The target is the YlxR domain-containing protein from Thermoanaerobacteraceae: MKAKKIPMRMCLGCQEMKPKKELLRIVKKAHSNDIQVDLTGKMSGRGCYICKNIDCLEKALKSKKIERALETSLTEDIIEQMRKEVSNE

Starting nanobody, numbered sequentially rather than by an antibody scheme: EVQLLESGGGEVQPGGSLRLSCAASGFTVSDQAMSWYRQAPGKQREWVSTIGTEGRANYAESVKGRFTISRDNAKNTLYLQMSSLRAEDTAVYYCATAPPGYAYTDEEDLKYWGQGTLVTVKP

This is the structural model for those sequences.
């Protein structure tokens, strides 16, 4: 039995490839412009990934990479939730 | 239409070097993460290297220190410089990318692949 392949994603902040489970997923839900932190990894919609640290999050926010990847703007509420999640891992 | 065309493969002695090229059309190589994969006969395709839009290079552990990914924006071309080649590096090498506008670099999300170029490292 071969070892399972670990899914890798690029962090939008540092642009390093990391195991998916080490990253915070941000999702634009299907059929809406709602943006949520996806704690399950199973939410439907377009998603992007950030390392679970404040430096990567702030870099991605400053460069507008999250908004570009999800093709919508971010509210203050979701930004605060993102900061909480990368700080309180 | 997005198209990718690899070249530069060939036969090389162990310890040798080759540079692979991936000419892109239908998009700008610096606007998307670009990846190299390889597949040896009878084996699963495996990730080799990825370069992000800001130039950050990422490598599989098996090739770190021996391979270098780069791009030339003026020629709209992705490169893989391979050094210290070994028999286990023998494979068909592919460049790949996601559809425009996508931020994913996982293999299942990459929709555009080249035809591949064969690298053979003699025993």
């Amino acid at each position: 039995m071969k070892a399972k392949k670990i899914p890798m994603r690029m962090c939008l902040g540092c642009q390093e490839m990391k195991p998916k489970k080490e990253l915070l997923r941000i999702v634009k839900k299907a059929h809406s412009n709602d943006i949520q932190v996806d704690l399950t990894g199973k939410m439907s919609g377009r998603g992007c990934y950030i390392c679970k640290n404040i430096d990567c999050l702030e870099k991605a926010l400053k460069s507008k990479k999250i908004e570009r990847a999800l093709e919508t703007s971010l509210t203050e509420d979701i930004i605060e939730q993102m900061r909480k999640e990368v700080s309180n891992e | 239409e997005v198209q990718l065309l690899e070249s530069g493969g060939g036969e090389v002695q162990p310890g040798g070097s080759l540079r692979l090229s991936c000419a892109a059309s239908g998009f700008t190589v610096s606007d998307q993460a670009m990846s190299w994969y390889r597949q040896a006969p009878g084996k699963q395709r495996e990730w080799v290297s990825t370069i992000g839009t800001e130039g950050r290079a990422n490598y599989a552990e098996s090739v770190k220190g021996r391979f270098t990914i780069s791009r030339d924006n003026a020629k709209n071309t992705l490169y893989l410089q391979m050094s210290s080649l070994r028999a286990e590096d023998t494979a068909v090498y592919y460049c790949a990318t996601a559809p425009p506008g996508y931020a994913y670099t996982d293999e299942e999300d990459l929709k555009y692949w080249g035809q591949g170029t064969l690298v053979t490292v003699k025993p």

All structures and binding effects described here were computed, not measured.

## Variant 1: G55H

G55, in the binder's CDR2, only grazed target Q15. Replacing it with histidine was predicted to be tolerated, and the starting design remained the baseline. Histidine reached Q15 no better, so the added side chain probably had little to contribute.

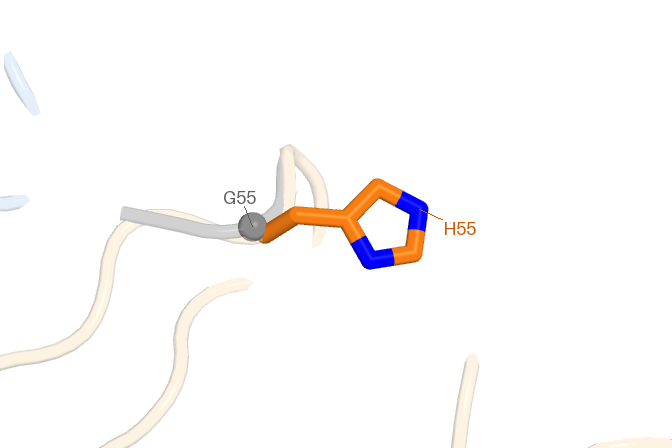
G55H, with the old residue gray and the new orange; target residues, blue in close-ups, are too distant to appear. The close-ups each come from a single predicted structure, whose polar contacts are dashed; the discussion ignores those that don't recur across predictions.

## Variant 2: N58W

Binder N58, in CDR2, hydrogen-bonded to the backbone of target Q15 and M17 and lay against E16 and M17. With tryptophan there, the modelled interaction got weaker, and N58 stayed. The variant could not be placed reliably, but a bulky ring plausibly could not reproduce the small amide's backbone bonds.

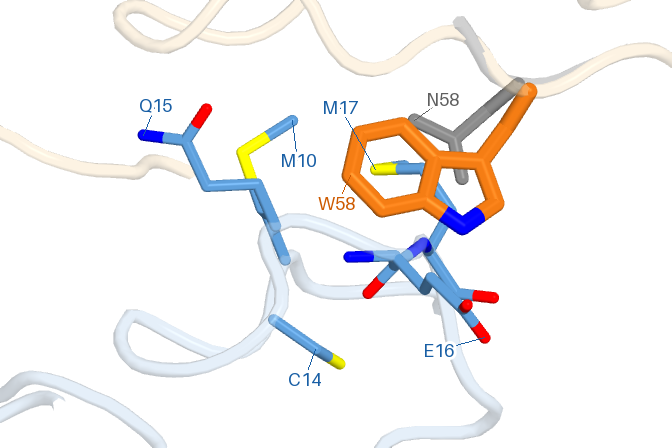
N58W overlaid on the baseline pose, near target M10 and C14 through M17.

## Variant 3: E54G

The binder's E54, also in CDR2, formed salt bridges with target K59 and K65 and met Q15 through packing and a backbone hydrogen bond. The glycine variant was predicted to bind more weakly and was dropped. Its pose was uncertain; lost charge pairing and a floppier loop are both possible causes.

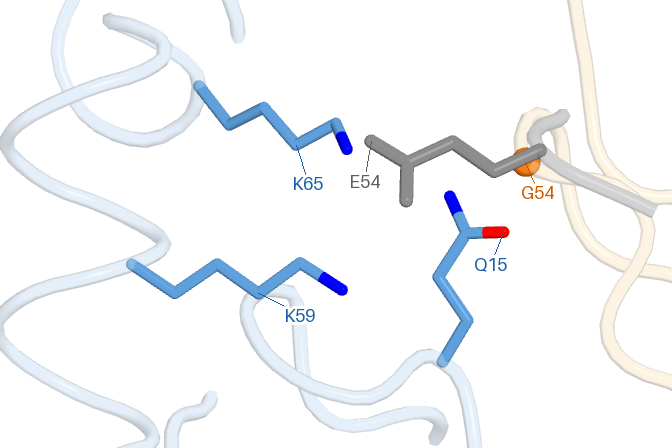
E54G overlaid on the baseline pose, with target Q15, K59 and K65.

## Variant 4: Y104K

In CDR3, binder Y104 rested on target G47 and hydrogen-bonded to its backbone. Lysine left predicted binding about the same and was not adopted. It still bonded to that backbone, which may have helped it tolerate the like charge of nearby target R46.

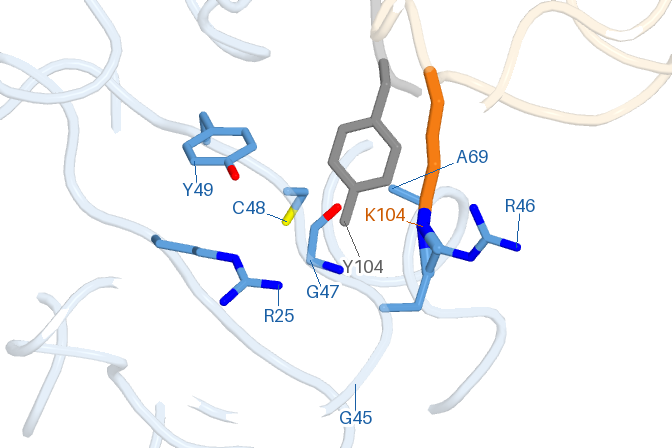
Y104K among target residues including R46, G47 and C48.

## Variant 5: Y104F

This replacement removed the hydroxyl from binder Y104, the partner of target G47. The modelled interaction hardly changed, and the baseline stood. Phenylalanine packed against target R46 and A69 instead, while binder Y102 gained a hydrogen bond to target E71, apparently an even trade.

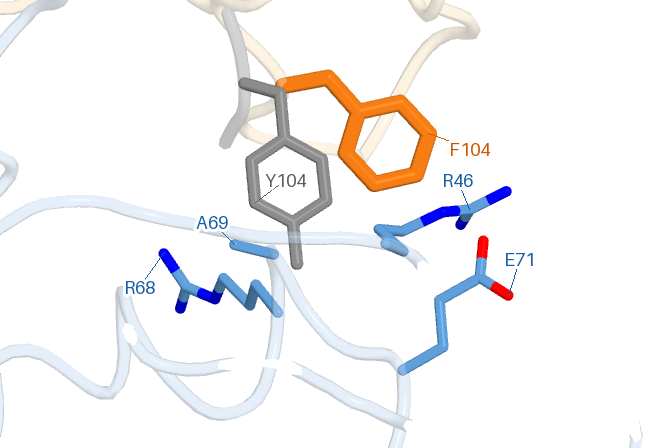
Y104F, with the earlier binder overlaid on the new pose, beside target R46, R68, A69 and E71.

## Variant 6: A57L

Binder A57, in CDR2, had no lasting contact with the target. Leucine was predicted to be advantageous and entered the baseline. It made no steady contact either, but binder R45 gained a backbone hydrogen bond to target K5, and binder A103 and Y104 settled against target A69 and M10, respectively. The benefit was presumably indirect, perhaps through how the nanobody was seated.

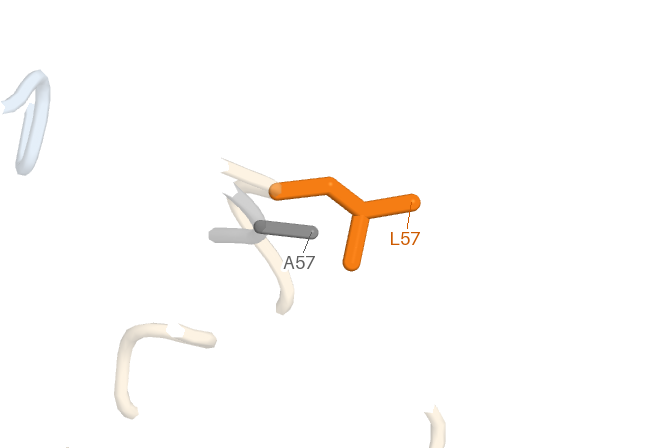
A57L, with no target residue near enough to show.

## Variant 7: T50I

The binder's T50, in CDR2, lightly brushed target M10 and M17. The isoleucine variant was inferior by the score and was set aside. It packed on both methionines, but binder T105 lost its contact with target Y49. Extra bulk here may have disturbed the fit of CDR3.

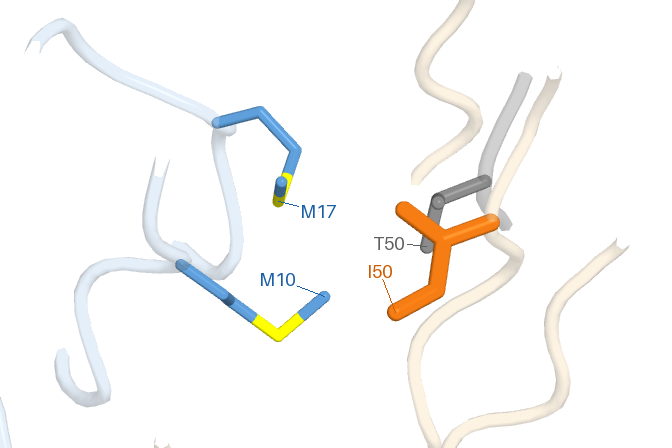
T50I beside target M10 and M17.

## Variant 8: G55R and Y104A

Binder G55 skimmed target Q15, while binder Y104 now lay on target M10. Together, the replacements were predicted to be damaging, and neither was kept. Arginine scarcely reached Q15, and alanine held no steady contact. Binder T105 traded target C48 and Y49 for M10, and binder R45 lost its bond to target K5. Removing the large side chain is a plausible cause, though neither replacement was tested alone.

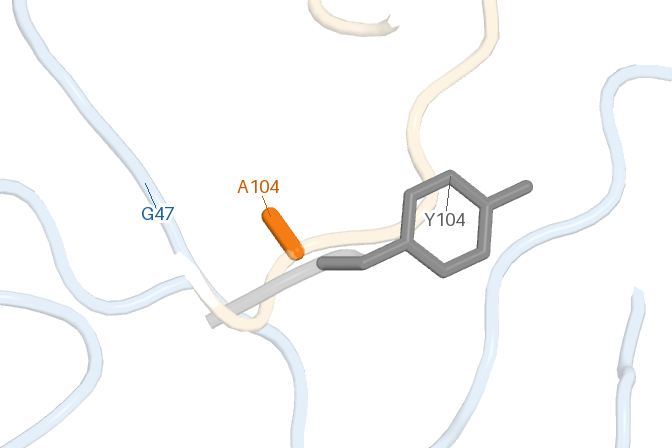
Y104A near target G47, with the earlier binder overlaid on the new pose.

## Variant 9: Y102R and A103I

In the binder's CDR3, Y102 packed against and hydrogen-bonded to target R46, and A103 touched target A69. This variant was predicted to bind more tightly, so both replacements were carried forward. R102 formed a salt bridge with target E71, and I103 spread across target K65, R68 and A69. Binder T105 gained a bond to the backbone of target G47 but left Y49. Charge pairing, broader nonpolar packing or both could explain the gain.

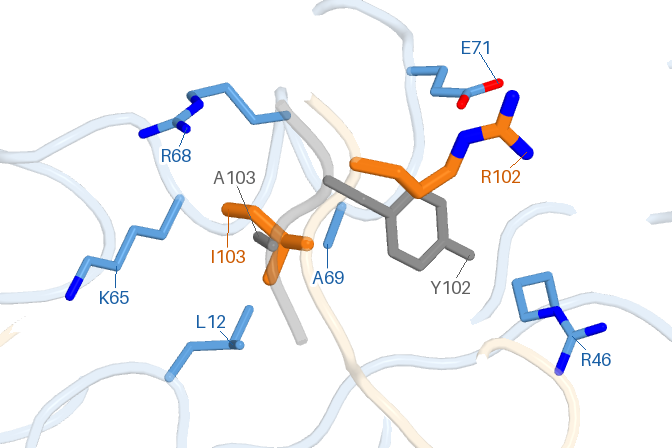
Y102R and A103I with target R46, K65, R68, A69 and E71.

## Variant 10: R56K

Binder R56, in CDR2, formed a salt bridge with target E16, lay along Q15 and E16, and hydrogen-bonded to the C14 backbone. Lysine was about equal by the score, so arginine remained. The C14 bond disappeared, but the packing and salt bridge survived, suggesting that these mattered more. Meanwhile, target K5 switched partners from binder R45 to binder E46.

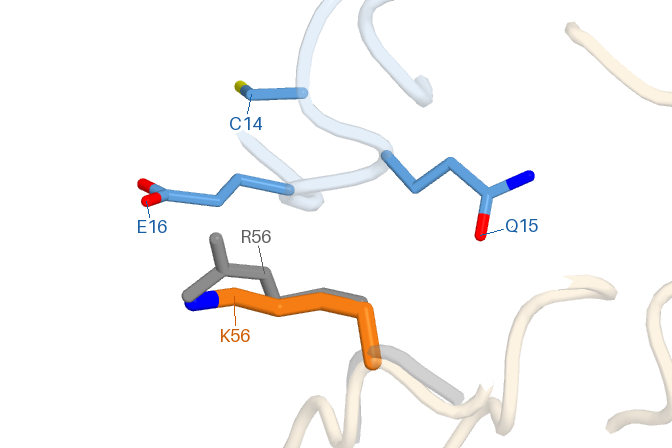
R56K next to target C14, Q15 and E16.

## Variant 11: A98P

A98, in the binder's CDR3, did not steadily touch the target. Proline was predicted to be tolerated, leaving the baseline unchanged. It found no partner either. Binder I103 lost contact with target K65, and binder T105 its bond to target G47, so these contacts were perhaps minor or their loss was offset.

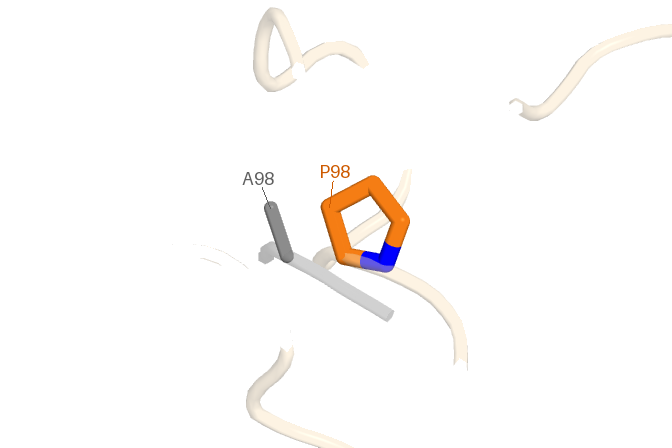
A98P, with no target residue within drawing range.

## Variant 12: R56F and E108D

Binder R56 engaged target C14, Q15 and E16, whereas binder E108, in CDR3, had no stable target partner. With both replaced, the modelled interaction got much weaker, and the pair was discarded. Phenylalanine kept the packing but lost the salt bridge and hydrogen bond; D108 remained unengaged. Since lysine had been tolerated, the missing positive charge is the likely cause, although E108D may have contributed.

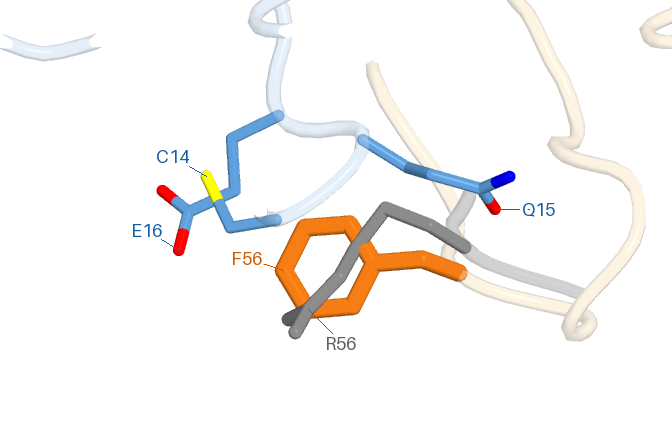
R56F beside target C14, Q15 and E16.

## Variant 13: A33V

In CDR1, binder A33 just reached target M10. The valine variant was superior by the score and became the baseline. Valine packed against the methionine, and this hydrophobic fit apparently outweighed the packing lost between binder E54, I103 and Y104 and target Q15, K65 and M17, respectively.

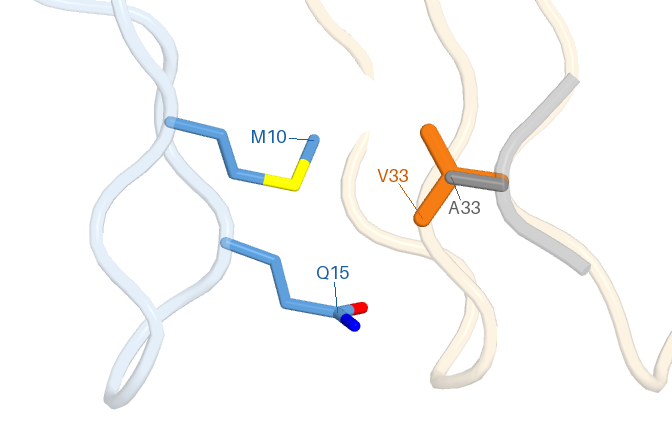
A33V with target M10 and Q15.

## Variant 14: D109W

The binder's D109, in CDR3, formed a salt bridge with target R46. Tryptophan was predicted to be severely damaging and was rejected. It made no steady contact. Despite some new contacts elsewhere, binder I103 lost its backbone bond to target R46, and binder T105 its hold on target G47 and C48. The salt bridge may have anchored this stretch of loop.

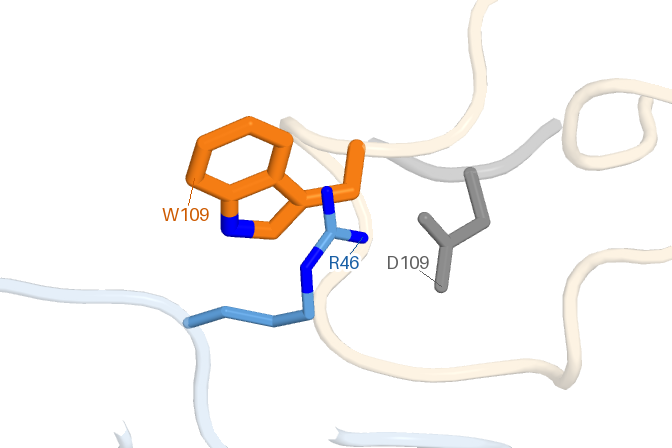
D109W near target R46.

## Variant 15: I103P

Binder I103 made a backbone hydrogen bond to target R46 and leaned on R68 and A69. The proline variant was predicted to bind more weakly, so isoleucine stayed. Proline packed on target K65, R68 and A69 but lacked the backbone bond, possibly because its ring constrains the chain and removes the amide hydrogen. Binder E54 and R56 also lost their links to target K65 and C14, respectively.

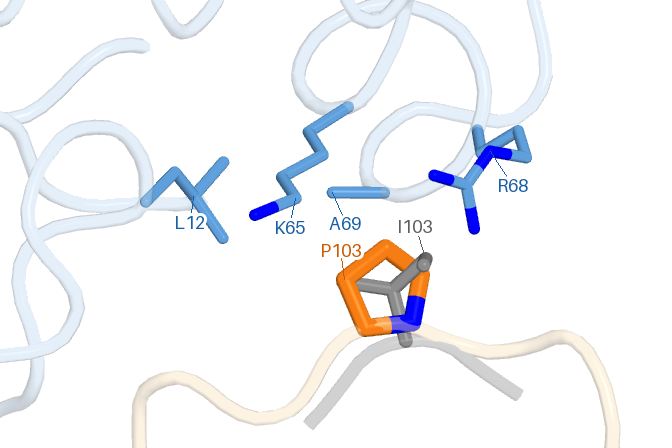
I103P among target L12, K65, R68 and A69.

## Variant 16: D109K

This replacement reversed the charge of binder D109, the partner of target R46. The modelled interaction got far weaker, and aspartate was retained. Lysine merely brushed target G45, and binder I103 and T105 lost the same contacts as with tryptophan. That two such different residues fared alike points to the missing salt bridge more than to repulsion alone.

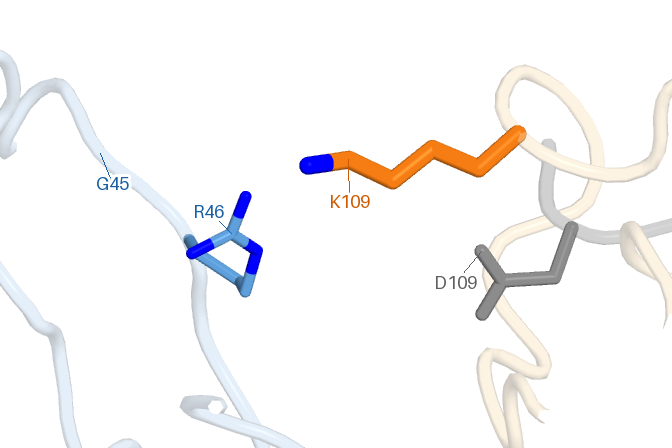
D109K beside target G45 and R46.

## Variant 17: N58V and D106W

Binder N58 bonded to the backbone of target Q15 and M17, while binder D106, in CDR3, packed and formed a salt bridge with target R9. The double replacement was far inferior by the score and was not kept. No trustworthy pose emerged. Neither new side chain could supply the original polar interactions, a likely explanation, but their effects could not be separated.

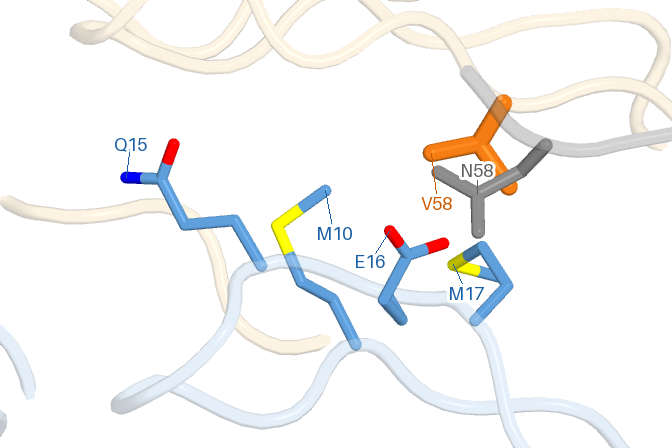
N58V with target M10, Q15, E16 and M17.

## What the predictions favor

The best design was variant 13, which carried A33V, A57L, Y102R and A103I and was predicted to bind far more tightly than the start, with a confidently modelled interface.

Final sequence: EVQLLESGGGEVQPGGSLRLSCAASGFTVSDQVMSWYRQAPGKQREWVSTIGTEGRLNYAESVKGRFTISRDNAKNTLYLQMSSLRAEDTAVYYCATAPPGRIYTDEEDLKYWGQGTLVTVKP

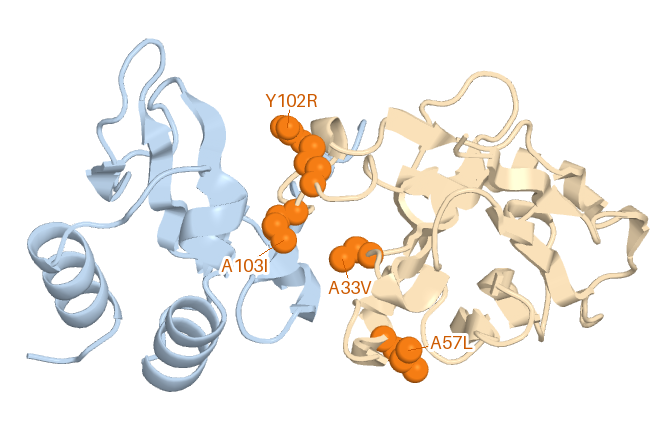
The final complex, with the target pale blue, the binder pale orange and the replaced side chains as orange spheres.

Along target C14 to M17, the predictions favor a polar CDR2: T53 and a compact N58 for hydrogen bonds, and arginine or lysine at binder position 56 opposite target E16. They also favor acidic binder residues facing the target's basic ones, with E54 at K59 and K65, D106 at R9, and especially D109 at R46.

Nonpolar packing completes the modelled interface: binder V33 and Y104 on target M10, framework W47 on target M8 and M17, and binder I103 on target R68 and A69. Binder L57 seems to help indirectly. The role of binder R102 is uncertain, since it arrived with I103 and ended near the like-charged target R46, without its E71 salt bridge. Binder position 104 accepted phenylalanine or lysine in the starting design.

The predictions argue against removing the binder's established charge pairs or the N58 amide, and against isoleucine at 50 or proline at 103. Added hydrophobic bulk is favored only selectively: beside the same target M10, it helped at binder position 33 and hurt at 50.